# Shaping a nanobody to fit a PqqD family protein

This site on a PqqD family protein from Sphingobacteriaceae poses a mixed chemical problem. Nonpolar side chains on its helices lie among amides and charges of both signs, next to a strand with backbone groups available for hydrogen bonding. A binder has to cover the greasy parts without stranding the polar ones.

Target sequence: MLNITSKIIRNSDKFLSSSLGNEIVMMNTTNGTYIGLNEVSSNIWNYLENERTVGEIIDLLLNDYDVSRENCEPQTVECLEKMEKQGIIVVL

Starting nanobody: EVQLQASGGGLVQAGGSLRLSCAASGRTFLLGAMAWFRQAPGKEREFVTAIYSSGGSTSYTDSVKGRFTISRDNAKNTVYLEMNSLKPEDTAVYYCATDLIYILRRKPREEDMDYWGQGTQVTVSS

Structure prediction before any mutation:
């Protein structure tokens, strides 16, 4: 389970990505499947151009969106856990 | 927690119309695609349609194209399914579902969805 101090990086070796409007489309080069990121998840991917902690990601989202911490934090953790399960990100 | 409430089902004659609603509540900040699946008696649940969060892009299974229209009201976190020209083969329990990220496939699969509603019955009489 991720916590606020967990460090996150992109798993750049396994995905080809491209922008489609405000969203990112990624292809897993190993199995040929495609993953789309919605607008908010795409911003998370963009924040991860550099290594970030979960806490930093949440703080960036709270700065960029009109959302309460109560709503933002738990769902961001769920999203990051799904991204990790799909191999999109790596937890250090 | 995300809760999905599907409603609007009922009995209708062939050729008729229905409008289904799926309202999302709880922690909805990162929800992606909203999709409708349906399950006819004795069959596996199948994809019907989806609307994606950005740009309003939509996808439809072939058997409903031109008859069904999906739309989204982001202010209400609600998705609508307008069903026109209904046929007896459209009879099923209709489920709405959503995800945190979406898996782009030609035909979205039910295992890709993170949250499900309880379903609403649509019955089309001949």
């Amino acid at each position: 389970m991720l916590n606020i101090t967990s460090k996150i990086i992109r798993n750049s070796d396994k995905f080809l990505s491209s922008s489609l409007g405000n969203e990112i489309v990624m292809m897993n080069t190993t199995n040929g499947t495609y993953i789309g990121l919605n607008e908010v998840s795409s911003n998370i991917w963009n924040y991860l151009e550099n290594e970030r902690t979960v806490g930093e990601i949440i703080d960036l989202l709270l700065n960029d969106y009109d959302v309460s911490r109560e709503n933002c934090e738990p769902q961001t953790v769920e999203c990051l856990e799904k991204m990790e399960k799909q191999g999109i990100i790596v937890v250090l | 927690e995300v809760q999905l409430q599907a409603s609007g089902g009922g009995l209708v004659q062939a050729g008729g119309s229905l409008r289904l609603s799926c309202a999302a509540s709880g922690r909805t900040f990162l929800l992606g695609a909203m999709a409708w699946f349906r399950q006819a008696p004795g069959k596996e649940r199948e994809f019907v349609t989806a609307i994606y969060s950005s740009g309003g892009s939509t996808s439809y299974t072939d058997s409903v194209k031109g008859r069904f229209t999906i739309s989204r009201d982001n202010a209400k976190n609600t998705v609508y399914l307008e069903m026109n020209s209904l046929k007896p083969e459209d009879t099923a329990v209709y489920y709405c579902a959503t995800d945190l990220i979406y898996i782009l496939r030609r035909k979205p699969r039910e295992e890709d969805m993170d949250y499900w509603g309880q379903g609403t019955q649509v019955t089309v009489s001949s």

Every structure and outcome here was computed, and none was measured in an experiment. Each variant was built on the current lead, the best design up to that point. Numbering runs sequentially along each chain and follows no antibody scheme.

## 1. L100A

The modelled interface deteriorated with L100A in CDR3. The binder's Leu100 had rested against Gln75 and Glu78 on a target helix, and with alanine no reliable binding arrangement emerged. A methyl group was probably too short to cover those side chains.

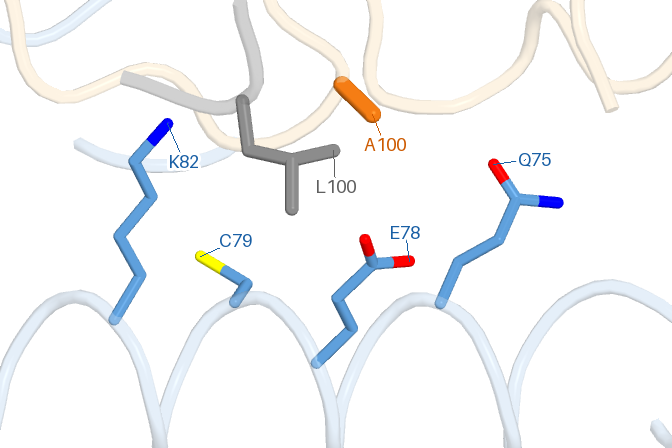
L100A beside target Gln75, Glu78 and Lys82, with the old side chain gray, the new one orange and target residues blue. In every panel, a dashed line is a polar contact in that particular model; the discussion ignores those that don't recur across predictions.

## 2. S53K

S53K, in CDR2, was predicted to destabilize the complex. Serine had hydrogen-bonded to target Glu23, whereas the lysine variant could not be placed with confidence. Lysine complements glutamate in charge, but it may have been too long for so close an approach.

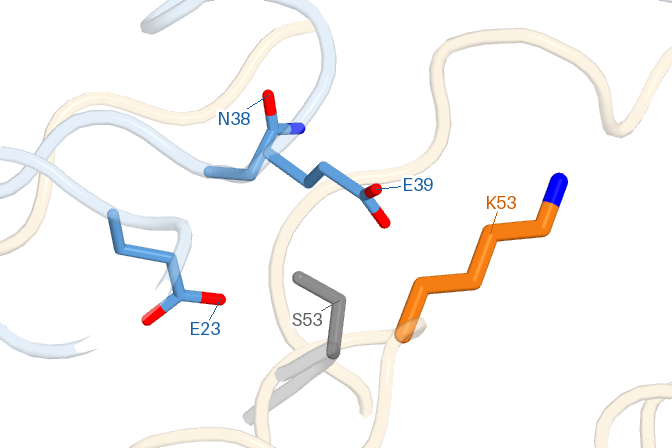
S53K with target Glu23, Asn38 and Glu39.

## 3. G32Y

With G32Y in CDR1, the modelled interface deteriorated. Glycine had only grazed target Asn38, and tyrosine left the nanobody's position uncertain. A residue that makes little contact can still matter, perhaps here because there was no room for a ring.

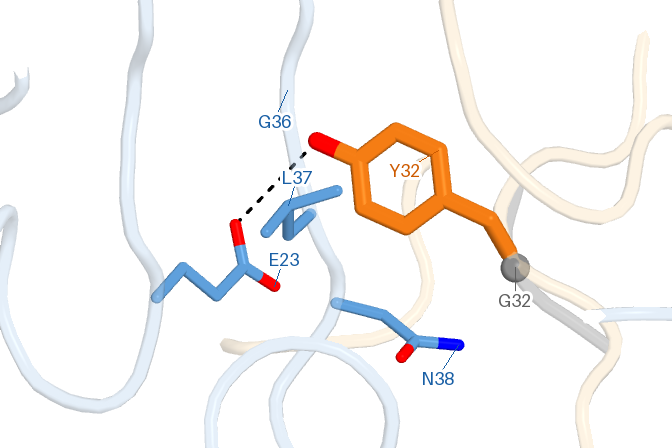
G32Y near target Glu23, Gly36, Leu37 and Asn38.

## 4. Y115P

The change Y115P, at the end of CDR3, was predicted to be destabilizing. Tyrosine had formed a hydrogen bond with target Glu78, and the variant gave no dependable model of the complex. Proline cannot donate that bond and may also have distorted the loop.

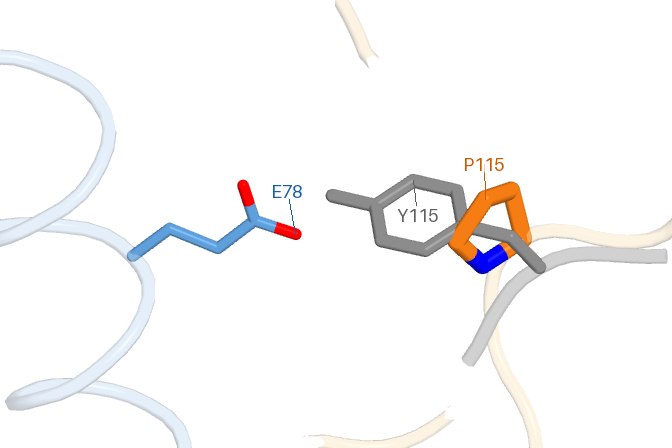
Y115P and target Glu78.

## 5. D114Y

D114Y in CDR3 caused the modelled interface to deteriorate. Aspartate had lain against target Lys82 and formed a salt bridge with it. With tyrosine the binding geometry was unresolved, plausibly because a neutral ring could not replace that charge pairing. The starting design remained the current lead.

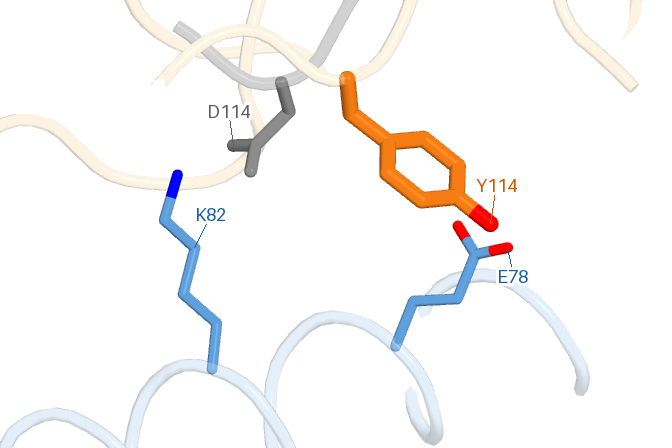
D114Y with target Glu78 and Lys82.

## 6. D99S

With D99S in CDR3, the modelled interface improved, and this variant became the current lead. Both aspartate and serine only brushed target Lys82. Elsewhere, binder Leu30 gained contact with target Ser41, while binder Ile101 lost a backbone hydrogen bond to target Lys82 and binder Leu104 drew away from target Gly36. These mixed shifts do not explain the gain.

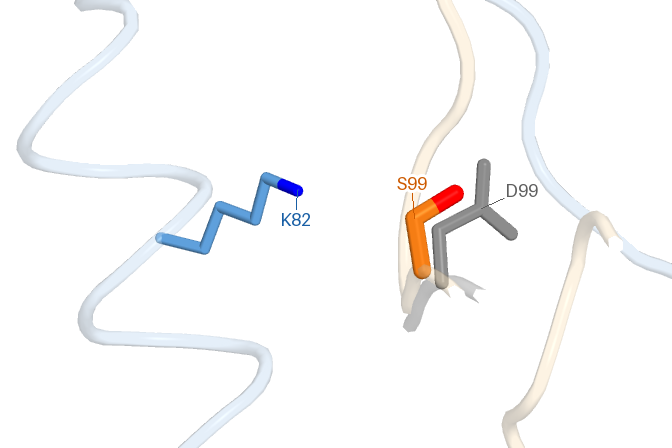
D99S next to target Lys82.

## 7. R27N

R27N, in CDR1, was predicted to stabilize the complex greatly and was carried forward. Arginine had stretched along target Asn71, Pro74 and Gln75. Asparagine gave up the proline contact but kept the others, including a backbone hydrogen bond to Gln75, and added a hydrogen bond to the backbone of Asn71. Its short amide seems well sized to fasten the loop to this helix.

In CDR3, Ile101 regained its bond to target Lys82 and met target Met83, while binder Ile103 reached target Gln86.

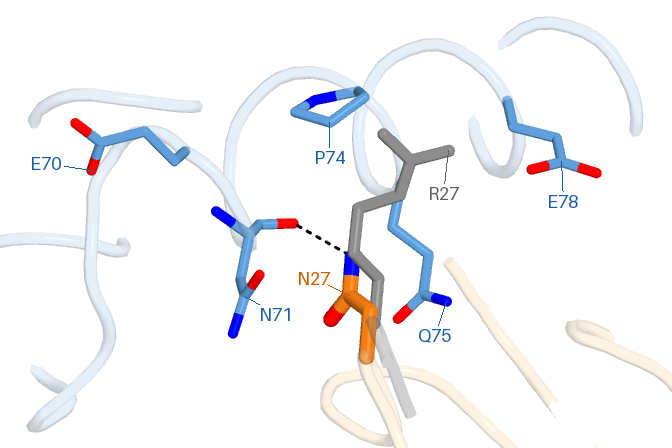
R27N alongside target Asn71, Pro74 and Gln75.

## 8. F29Q

After F29Q in CDR1, the modelled interface deteriorated sharply. Phenylalanine had nestled among target Val40, Leu61, Tyr65, Val67 and Cys72, with its backbone bonded to Gln75. Glutamine yielded no trustworthy placement. This largely nonpolar pocket probably offered an amide little in return for shedding its water.

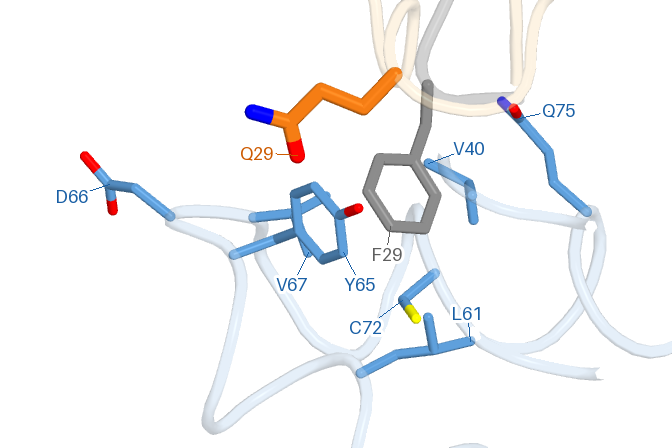
F29Q among target Val40, Leu61, Tyr65, Val67 and Cys72.

## 9. L31F

The CDR1 change L31F was predicted to destabilize the complex strongly. Either residue made a backbone hydrogen bond to target Asn38, but the neighbors suffered: binder Phe29 lost its backbone bond to target Gln75, and binder Leu30 lost contact with target Thr76. The larger ring may have nudged the loop out of position.

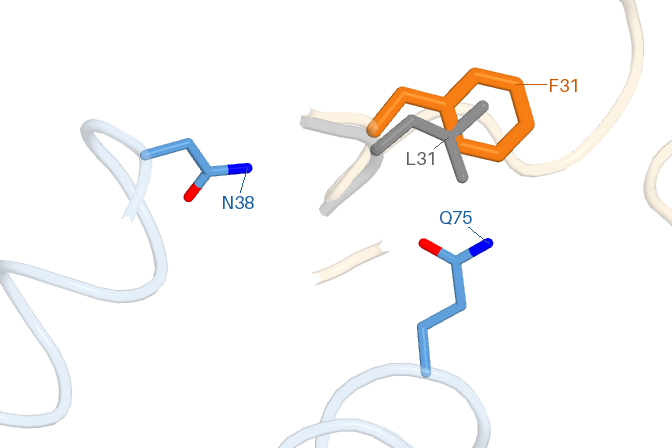
L31F with target Asn38 and Gln75.

## 10. Y102D

Y102D in CDR3 improved the modelled interface and joined the current lead. Aspartate, like tyrosine, lay against target Gly36 and paired with it backbone to backbone, so that pairing did not need the ring. Binder Ser53 lost its hydrogen bond to target Glu23. The reason for the improvement is not evident from these contacts.

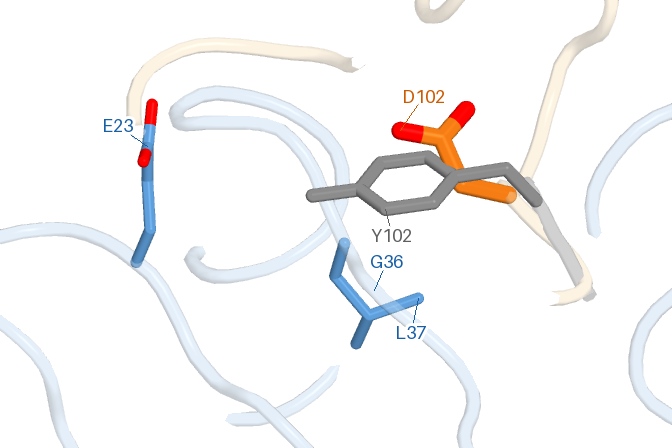
Y102D beside target Glu23, Gly36 and Leu37.

## 11. N27T, L30T and G32Y

Together, the CDR1 changes N27T, L30T and G32Y were predicted to be severely destabilizing. No convincing complex remained. Previously, binder Asn27 had bonded to the backbone of target Asn71, binder Leu30 had lodged against target Val40, Ser41, Gln75 and Thr76, and binder Gly32 had skimmed target Asn38. Threonine may lack the reach for the first two roles, but G32Y had already been unfavorable alone, so the blame cannot be apportioned.

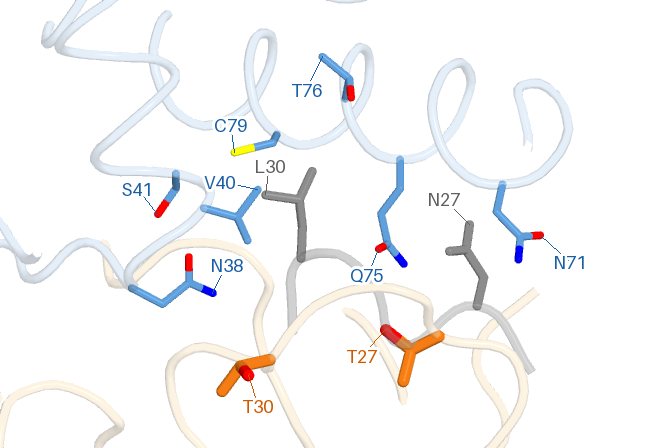
L30T and N27T laid onto the earlier design's pose, near target Val40, Ser41, Asn71 and Gln75.

## 12. A33G, I101L and R109E

Combining A33G in CDR1 with I101L and R109E in CDR3 was predicted to stabilize the complex, and all three were kept. Binder positions 33 and 109 had no consistent target contact before or after. Ile101 had touched target Leu37, Cys79, Lys82 and Met83; leucine touched Ile35, Lys82 and Met83 and lacked the backbone bond to Lys82. Its different branching may suit this nonpolar patch, but indirect effects of the other changes cannot be excluded.

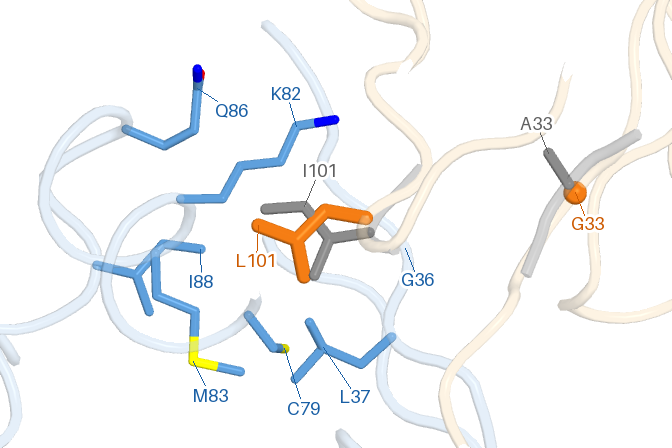
I101L and A33G with target Leu37, Cys79, Lys82 and Met83.

## 13. N27R

When N27R restored the original CDR1 residue, the modelled interface deteriorated markedly. Arginine touched target Asn71 and Pro74 and kept its backbone bond to Gln75, but the packing against Gln75 and the hydrogen bond to the Asn71 backbone disappeared. This mirror of variant 7 supports the inference that the short amide provides the better fit.

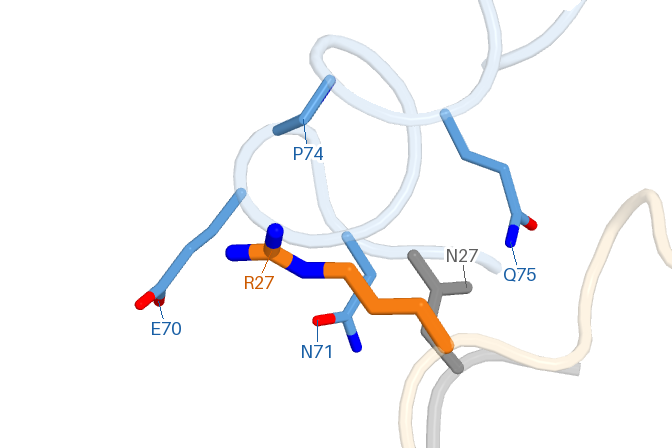
N27R alongside target Glu70, Asn71, Pro74 and Gln75.

## 14. S99Y

S99Y in CDR3 was predicted to destabilize the complex. In the current lead, serine had by now acquired a hydrogen bond to target Lys82, which tyrosine scarcely contacted. Binder Ile103 also parted from target Gln86. New contacts, from binder Leu104 to target Val25 and Gly36 and from binder Arg105 to target Tyr34, apparently did not compensate.

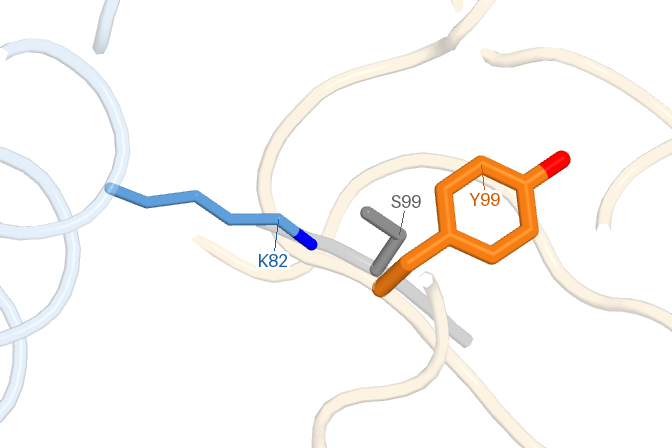
S99Y next to target Lys82.

## 15. L30G, L101F and I103V

With L30G in CDR1 and L101F and I103V in CDR3, the modelled interface deteriorated greatly. Binder Leu30 had fitted among target Val40, Ser41, Ile44, Gln75, Thr76 and Cys79, whereas glycine kept only a backbone bond to Asn38. Binder Val103 retained little of isoleucine's contact with target Gln86.

Binder Phe101 actually spread farther than leucine, adding target Leu37, Cys79, Gln86 and Ile88. Emptying the space around position 30 may have outweighed that gain, although none of these changes was tested alone.

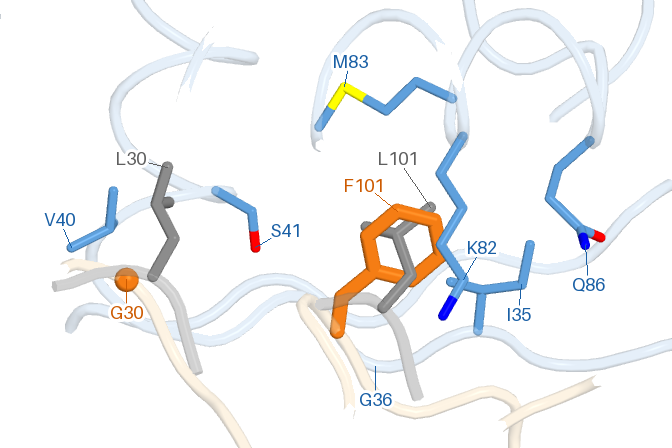
L101F and L30G with target Ile35, Val40, Ser41, Lys82 and Met83.

## 16. G32L

G32L, in CDR1, was predicted to be strongly destabilizing. Leucine pressed against target Asn38, which glycine had hardly reached, but binder Ser54 lost its backbone bond to target Glu23 and binder Ile103 left target Gln86. Taken with G32Y, this suggests that bulk here disturbs the seating of the other loops.

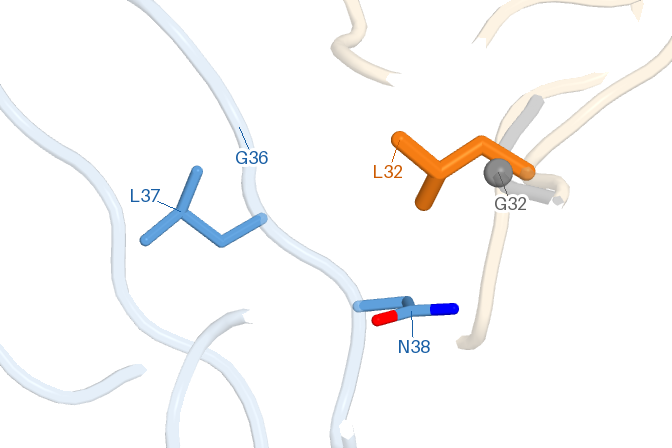
G32L beside target Gly36, Leu37 and Asn38.

## 17. N27Q, L100H and I103A

N27Q in CDR1, with L100H and I103A in CDR3, made the modelled interface deteriorate sharply. Binder Gln27 still touched target Asn71 and Gln75 but lost the hydrogen bonds to both. Binder His100 stayed on target Glu78 and exchanged Gln75 for Cys79, while binder Ala103 lost target Gln86 and only grazed Tyr34. Despite some new contacts elsewhere, binder Phe29 lost target Leu61 and Tyr65 and its bond to Gln75. CDR1 may have slipped, but no single change can be held responsible.

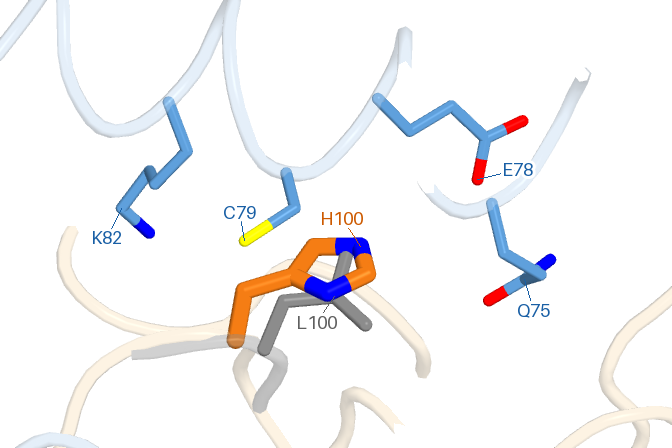
L100H with target Gln75, Glu78, Cys79 and Lys82.

## What this target wants from a binder

The best design was variant 12, which carried R27N, A33G, D99S, I101L, Y102D and R109E. Its interface was predicted with confidence and was greatly improved over the start.

Final sequence: EVQLQASGGGLVQAGGSLRLSCAASGNTFLLGGMAWFRQAPGKEREFVTAIYSSGGSTSYTDSVKGRFTISRDNAKNTVYLEMNSLKPEDTAVYYCATSLLDILRRKPEEEDMDYWGQGTQVTVSS

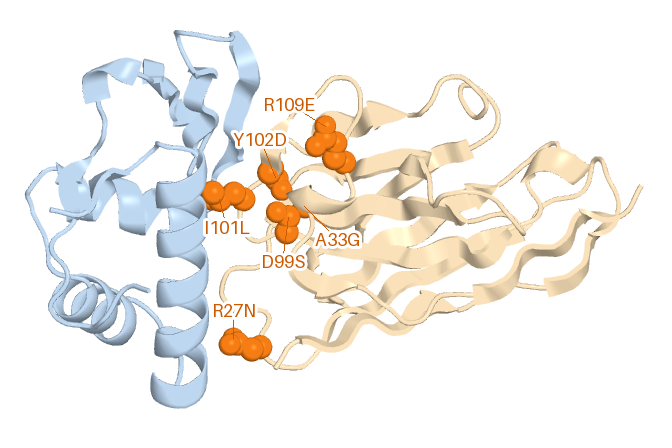
The final complex, with the target pale blue, the binder pale orange and side chains that differ from the start as orange spheres.

In CDR1, the predictions favor asparagine at 27 to bond with the backbone of target Asn71, and nonpolar Phe29 and Leu30 to fill the surface around target Val40. In CDR2, they favor a small polar residue at 53, beside the Ser54 that bonds to target Glu23.

In CDR3, they favor Ser99 and an acidic Asp114 around target Lys82, a hydrogen bond donor such as Tyr115 for target Glu78, and aliphatic side chains at 100, 101 and 103, though the last two positions were only varied in combinations. Binder Asp102 and Leu104 pair through their backbones with target Gly36 and Tyr34, with aspartate preferred to tyrosine at 102.

The predictions argue against bulk at binder position 32, aromatic rings at 31 or 99, long basic side chains at 27 or 53, and a polar replacement for Phe29. They also give no reason to trade an established hydrogen bond or a filled pocket for extra contact elsewhere.